Scientist: The target is putative polyubiquitin-B isoform X1 from Penaeus, or possibly one domain of it.

Target sequence: MFIHIIIPTGRRIVVEADRYDTIKRVKEVIGQKEDVPAEDLRLHHAGQLLDDDRTLDRCNISEGSKLTLRFRLREDEGGQPTFLLHVVTPTDKTVSVEVGPATTGRQLKTMIRRESEEAFWESEQHLLVRDLEMQDDKTLGDYGITKETVIRMQNVPCLRLHIGSSRESCEASAYS

Starting binder: SNGESEEDFYYYYALIRAARSRRALQEILERLWRRLRRAYRRGNEEEIRQALYYMERAEDALYDLQEAQ

Computed backbone of the complex, before any changes:
């Protein structure tokens, strides 16, 4: 079968592959064709980073499927190692983005919008870390976010709820 | 050509900010792609890091133009 790889330049390359080929094998073919190390390549399909050990069949990749090629980042803007962060969307899909401690909430929202099929606008992304909404000008480091942290996205602002005191619900923010 | 200096990457910063079309940004990305491949061959980690950084900036700009279509 033939699959389409969109490289960062916007150019499309076509790879002939078998449904039982691994993502690792596909990356090796791309790396040979483009003169780049396969180990630095990341393939995304439908906003999700593809695991090297999965077959194309297990990733639901078929004839004419489009994959997005990215490079593994070495460090964030603060010189710290990057890691993969998983964000659960309101539609229960997971978007995987490569980030670091110096990544800001604004940058994270832009990465999510760019990788998501649903293209959530940054202003409508409300990212929750342990029941706190992340601010655009704060960093992942400011919230202690690591590769083990799960981020949840809401379509509405999260209003802090206090047990035993006055409360505002996320439902009230839907009118703004 | 072979005019590679530290100022070359700053030049890409200026080019990306000035670009107003998909074609202009794609040309910038193609040039950065060639620099990246050359940096891999030389094993120059700083050039790899810089090429990847400006490619990400150009991709952000290209995405923003697609939103205006």
């Amino acid at each position: 079968m033939f699959i389409h790889i969109i490289i960062p330049t916007g150019r499309r390359i076509v790879v002939e592959a078998d449904r039982y080929d691994t993502i690792k094998r596909v990356k090796e073919v791309i790396g040979q064709k483009e003169d780049v190390p396969a180990e630095d390549l990341r393939l995304h399909h439908a906003g999700q980073l593809l695991d090297d050990d999965r077959t194309l069949d297990r990733c639901n990749i078929s004839e004419g499927s489009k994959l997005t090629l990215r490079f593994r980042l070495r460090e964030d803007e603060g010189g710290q190692p990057t890691f993969l962060l998983h964000v659960v969307t309101p539609t229960d899909k997971t978007v995987s983005v490569e980030v670091g401690p110096a990544t800001t909430g604004r940058q994270l929202k832009t990465m999510i919008r760019r990788e998501s099929e649903e293209a959530f606008w940054e202003s409508e992304q409300h990212l929750l870390v342990r029941d706190l909404e992340m601010q655009d000008d704060k960093t992942l480091g400011d919230y202690g976010i690591t590769k083990e942290t799960v981020i949840r996205m809401q379509n509405v602002p999260c209003l802090r709820l206090h047990i035993g005191s006055s409360r505002e619900s996320c439902e009230a923010s839907a009118y703004s | 050509s072979n005019g590679e200096s530290e100022e070359d990457f700053y030049y890409y910063y200026a080019l990306i900010r000035a670009a107003r079309s998909r074609r202009a940004l794609q040309e910038i990305l193609e040039r950065l792609w060639r620099r990246l491949r050359r940096a891999y061959r030389r094993g120059n980690e700083e050039e790899i890091r810089q090429a990847l950084y400006y490619m990400e900036r150009a991709e952000d700009a290209l995405y923003d133009l697609q939103e205006a279509q």

Colleague: All structures and binding effects here are model predictions, so experiments might show something different.

Scientist: The first variant has E30→Y, R37→W and E56→Q. On helix 2, binder E30 contacts target T9 and R11, and R37 contacts target E34 and D35. E56, on helix 3, has no steady partner. What happens?

Colleague: Computed binding goes down, and no reliable pose emerges. Trading salt bridges for bulky rings may be responsible. The starting design remains the baseline.

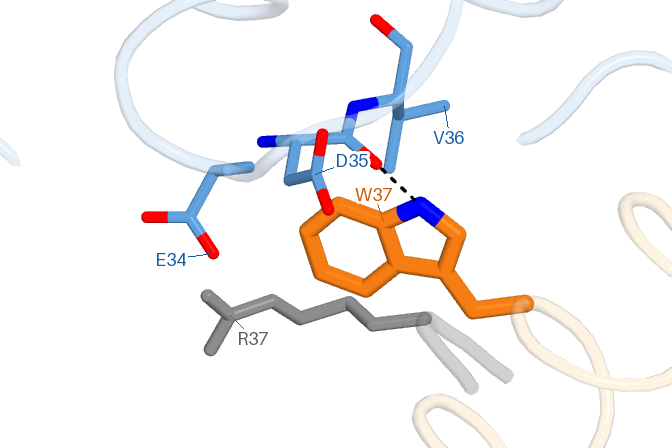
R37→W near target E34, D35 and V36, with the old side chain gray, the new one orange and the target blue. Dashes in these pictures mark polar contacts in a single prediction; only those that persist from model to model count as bonds in the text.

Scientist: What about E45→P, L52→H and D60→A on helix 3? These binder residues meet target R74, F71 and R114, respectively.

Colleague: The predicted effect is negative, and the binder's placement is uncertain. Plausibly it misses its salt bridges to those arginines, or leucine's nonpolar fit against F71.

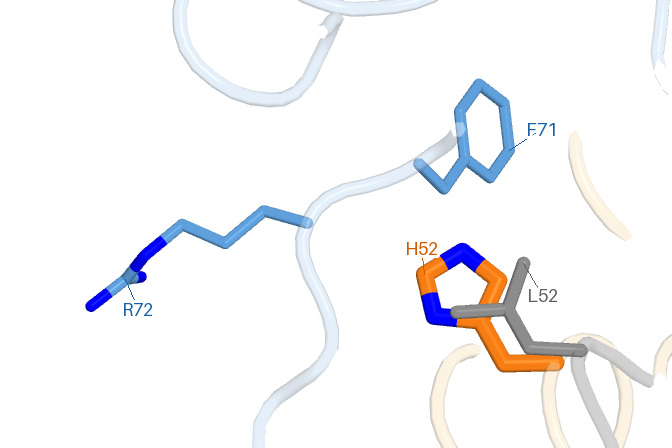
L52→H beside target F71 and R72.

Scientist: And E56→N with E59→Q? Binder E56 lacks a lasting contact, while E59 lies against target P8 and pairs with R70.

Colleague: Computed binding goes up sharply, making this the baseline. N56 hydrogen-bonds to target R70 and the F71 backbone, and touches L73. Q59 rests on target P8 and R70 and bonds to the L69 backbone. Amides can donate hydrogen bonds where carboxylates cannot, which probably suits this strand, though the substitutions share the credit. Binder R49 also gains a salt bridge to target E75.

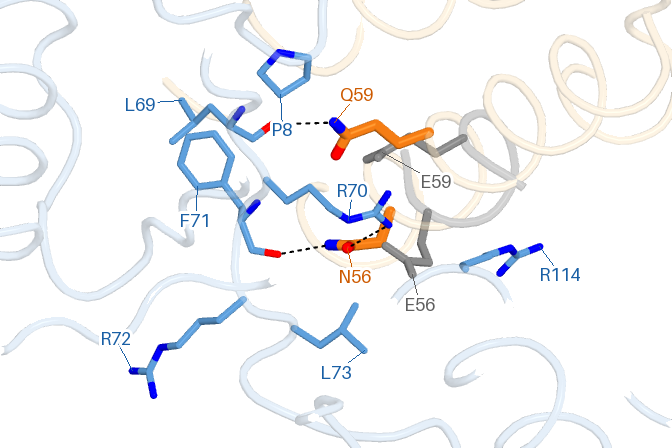
E56→N and E59→Q among target P8, L69, R70, F71 and L73.

Scientist: Take Y40→R, E45→K and L52→A. Binder Y40 covers target V36, P37 and F71 and hydrogen-bonds to D40. E45 pairs with target R74, and L52 sits against F71 and R74.

Colleague: That is expected to be a much weaker binder, in a shifted pose. R40 forms a salt bridge with target D40, but K45 finds no partner and A52 reaches only target L73. Uncovering F71 and reversing the charge facing R74 likely outweigh the new bridge.

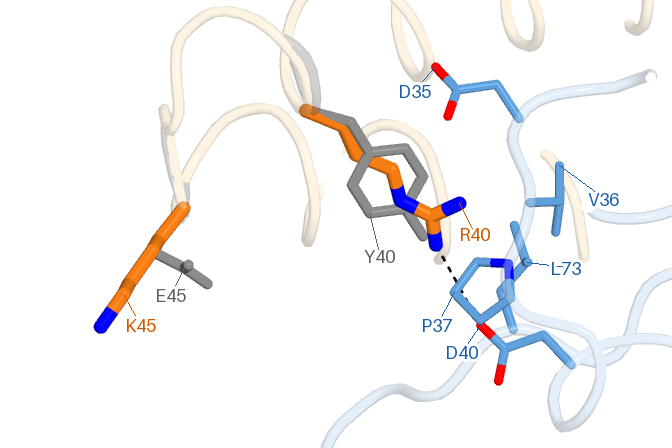
Y40→R and E45→K near target P37, D40 and L73, with the old binder overlaid on the new pose.

Scientist: How about W33→E, Y53→K and N56→W? Binder W33 spans target I7, P8, T9, E34 and F71. Y53 bonds to target E77, and N56 to R70 and F71.

Colleague: It is predicted to bind far worse. E33 pairs with target R11 but brings negative charge near E34 and abandons most of the nonpolar patch, a likely cost. K53 only grazes target L73, and W56 keeps the F71 backbone bond while losing the one to R70.

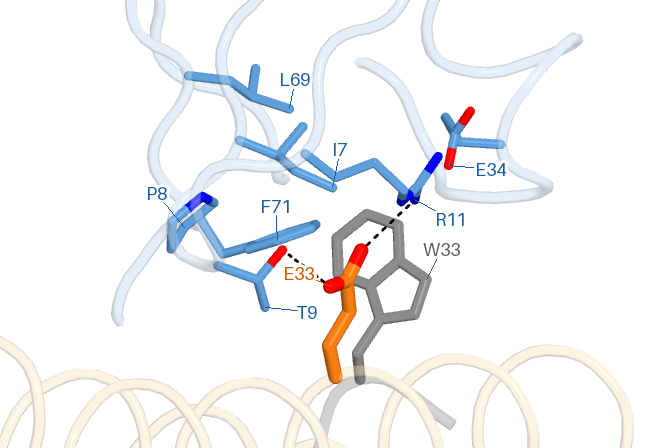
W33→E facing target I7, P8, T9, R11, E34 and F71.

Scientist: Suppose we take E30→S, Y40→G and Y53→F. Binder E30 now just leans on target T9, Y40 covers the V36 and P37 loop, and Y53 bonds to E77.

Colleague: Here computed binding goes down. S30 hardly reaches target T9, G40 has no steady contact, and F53 touches target L73 and E77 without a hydrogen bond. Glycine may both leave the loop bare and loosen the helix.

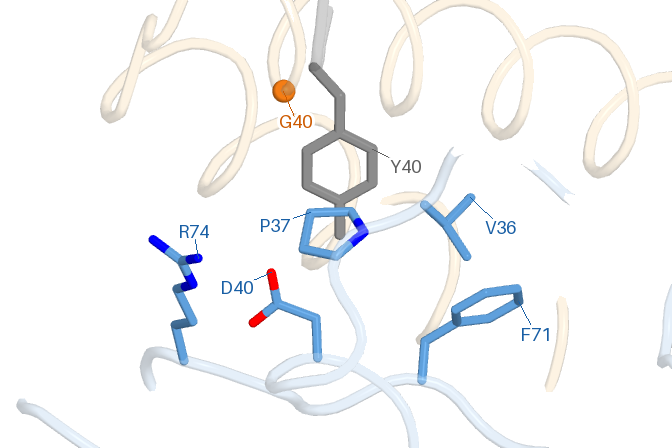
Y40→G opposite target V36, P37, D40 and F71.

Scientist: What of L29→R, R41→Y and Y53→W? Binder L29 rests on target P8, R41 brushes D35, and Y53 meets E77.

Colleague: The predicted effect is strongly negative, with no trustworthy pose. A charge against the nonpolar P8 could be the trouble, but the added rings could be too.

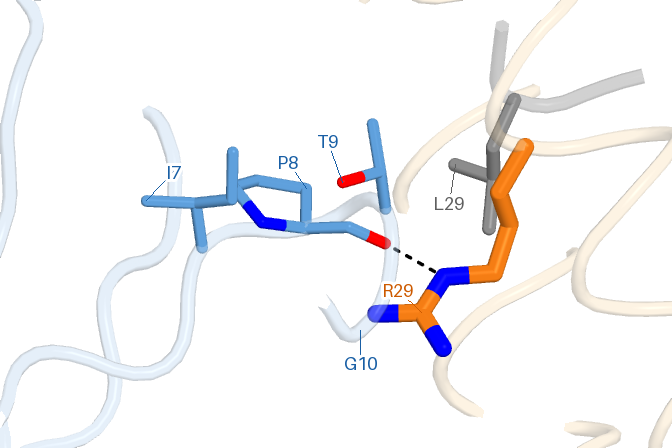
L29→R by target I7, P8, T9 and G10.

Scientist: And L29→I, Y53→M and R57→Y? Binder L29 and Y53 contact target P8 and E77, while R57 skims L73.

Colleague: Computed binding is about unchanged, so the baseline stays. I29 lies against target P8 and T9, while M53 and Y57 make only glancing contact. Isoleucine seems to preserve the nonpolar fit, and the bond to E77 looks dispensable.

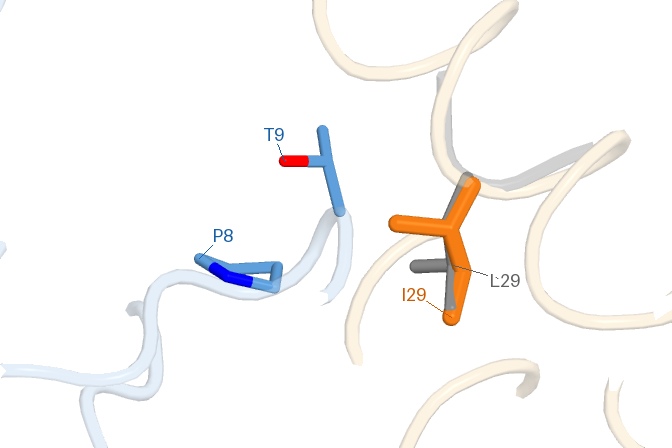
L29→I next to target P8 and T9.

Scientist: Consider E30→G, E45→Q and L52→W. The old binder residues touch target T9, R74, and F71 plus R74, respectively.

Colleague: This variant is predicted to bind much worse. G30 scarcely meets target T9, Q45 loses the salt bridge, and W52 contacts target D40 and F71. Binder Y53 also leaves target E77. Tryptophan may be too bulky here, though the lost charge or the glycine could matter as much.

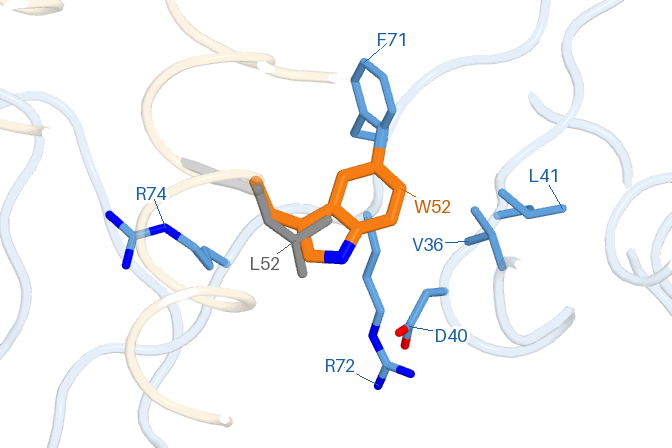
L52→W near target D40, F71 and R74, with the old binder overlaid on the new pose.

Scientist: What do L36→Q and Y40→L do? Both binder residues lie against target F71, and Y40 also reaches V36, P37 and D40.

Colleague: They make computed binding go down steeply. Q36 only brushes target F71 and its neighbors. L40 keeps target V36 and P37 but loses F71 and the D40 bond. Stripping nonpolar cover from F71 is the likely cost.

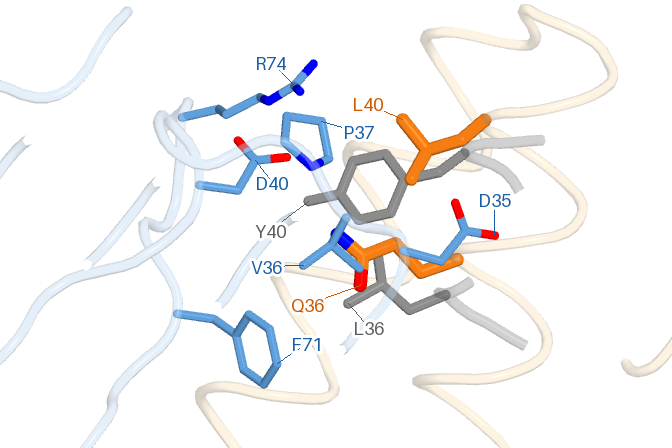
Y40→L and L36→Q around target V36, P37, D40 and F71.

Scientist: How do E30→M and R41→P fare? Binder E30 leans on target T9, and R41 grazes D35.

Colleague: The predicted effect is roughly neutral, and neither is kept. M30 still rests on target T9, while P41 has no steady partner. Position 30 apparently needs no charge.

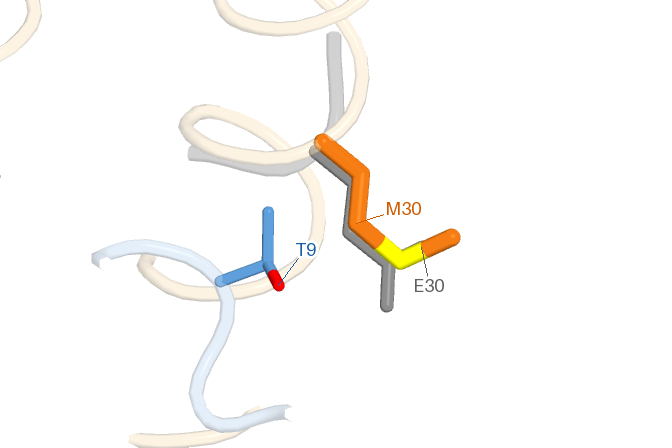
E30→M against target T9.

Scientist: And Y40→N with Y53→I? Those binder tyrosines hydrogen-bond to target D40 and E77, respectively, and Y40 covers the loop before D40.

Colleague: It is predicted to bind about equally well, leaving the baseline in place. N40 bonds to the target's D35 backbone and lies against V36 and P37, while I53 touches target L73. Binder L36 also spreads onto that loop. These contacts may compensate, so a ring at 40 seems optional.

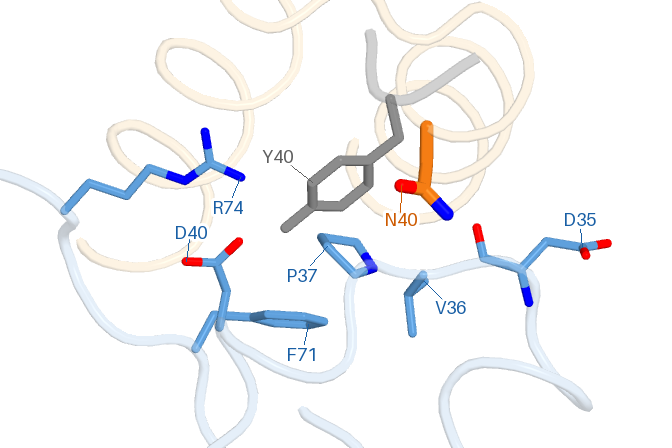
Y40→N alongside target D35, V36 and P37.

Scientist: What about W33→N, R41→A and Y63→D? Binder W33 fills the patch around target I7 and F71, R41 skims D35, and Y63 rests on R114.

Colleague: We should expect a weaker binder. N33 retains only target T9, and A41 has no lasting contact. D63 still touches target R114 and adds a salt bridge to R70, which probably cannot make up for tryptophan's broad surface.

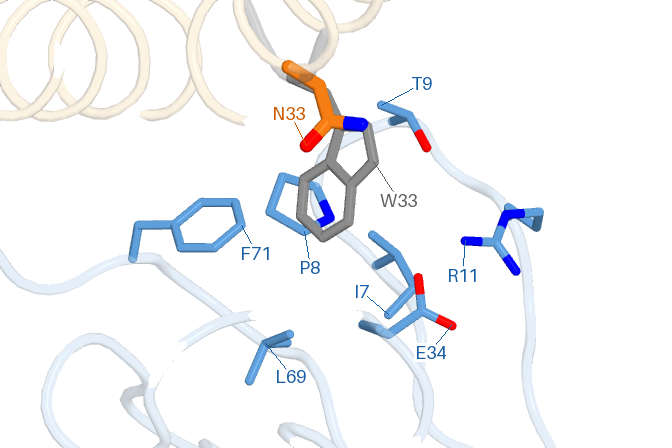
W33→N opposite target I7, P8, T9, E34 and F71.

Scientist: Take Q26→L, E30→Q and R37→K, all on helix 2. Binder Q26 grazes target T9, E30 leans on it, and R37 bonds to the target's E34 backbone.

Colleague: Computed binding goes up, and this becomes the baseline. L26 lightly touches target P8, T9 and G10, while Q30 and K37 keep their predecessors' contacts. So little changes that the contacts don't explain the gain.

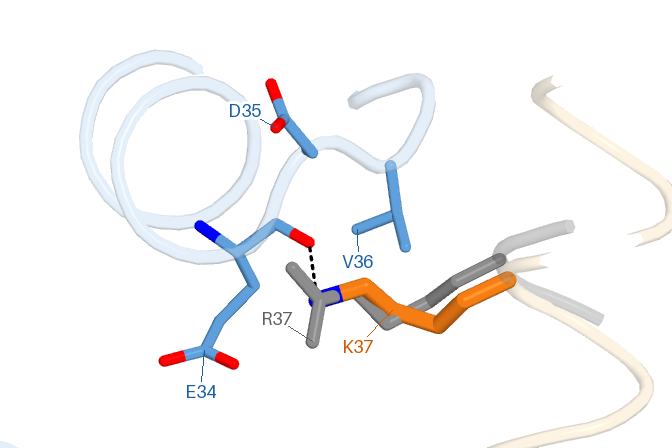
R37→K near target E34, D35 and V36.

Scientist: And L36→E, L52→Y and Q59→K? Binder L36 and L52 flank target F71, while Q59 contacts P8, R70 and the L69 backbone.

Colleague: That is predicted to bind far worse, with no dependable pose. An acid against target F71, a bulkier neighbor and a positive charge near R70 could each contribute.

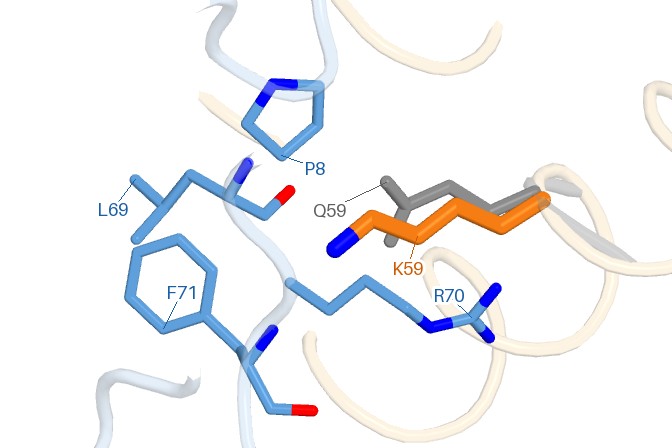
Q59→K near target P8, L69, R70 and F71, with the variant overlaid on the earlier design's pose.

Scientist: Which design comes out best overall?

Colleague: The one carrying Q26→L, E30→Q, R37→K, E56→N and E59→Q. It is predicted to bind far better than the start, with a confidently modelled interface.

Final binder: SNGESEEDFYYYYALIRAARSRRALLEILQRLWRRLKRAYRRGNEEEIRQALYYMNRAQDALYDLQEAQ

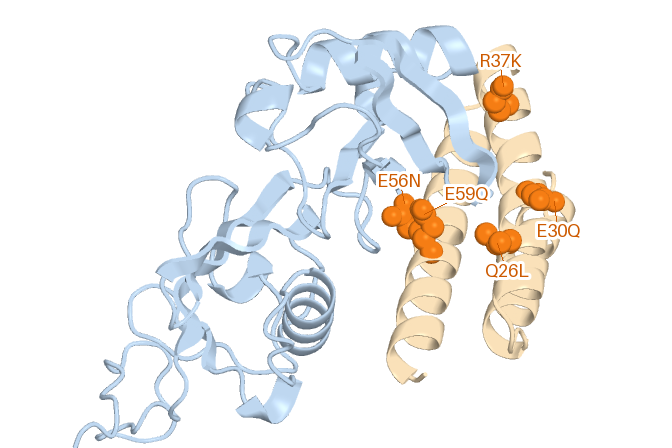
The whole final complex, with the target pale blue, the binder pale orange and side chains that differ from the start as orange spheres.

Scientist: So what does this target want from a binder?

Colleague: The predictions favor nonpolar cover for target I7, P8 and F71: tryptophan at binder position 33, leucines at 36 and 52, M55, and leucine or isoleucine at 29. They favor the amides N56 and Q59 for hydrogen bonding along the target's L69 to F71 strand. Position 40 accepts tyrosine or asparagine, each bonding near the target's P37 loop.

Around the edges, the best model pairs binder E45, D60, D64 and E67 with target arginines, and R49 with target E75. Positions 30, 41, 53 and 57 seem more forgiving. The predictions argue against small polar residues at 33, polar or charged ones at 36, resizing L52 and removing the acid at 45, although each of those changes comes bundled with other substitutions.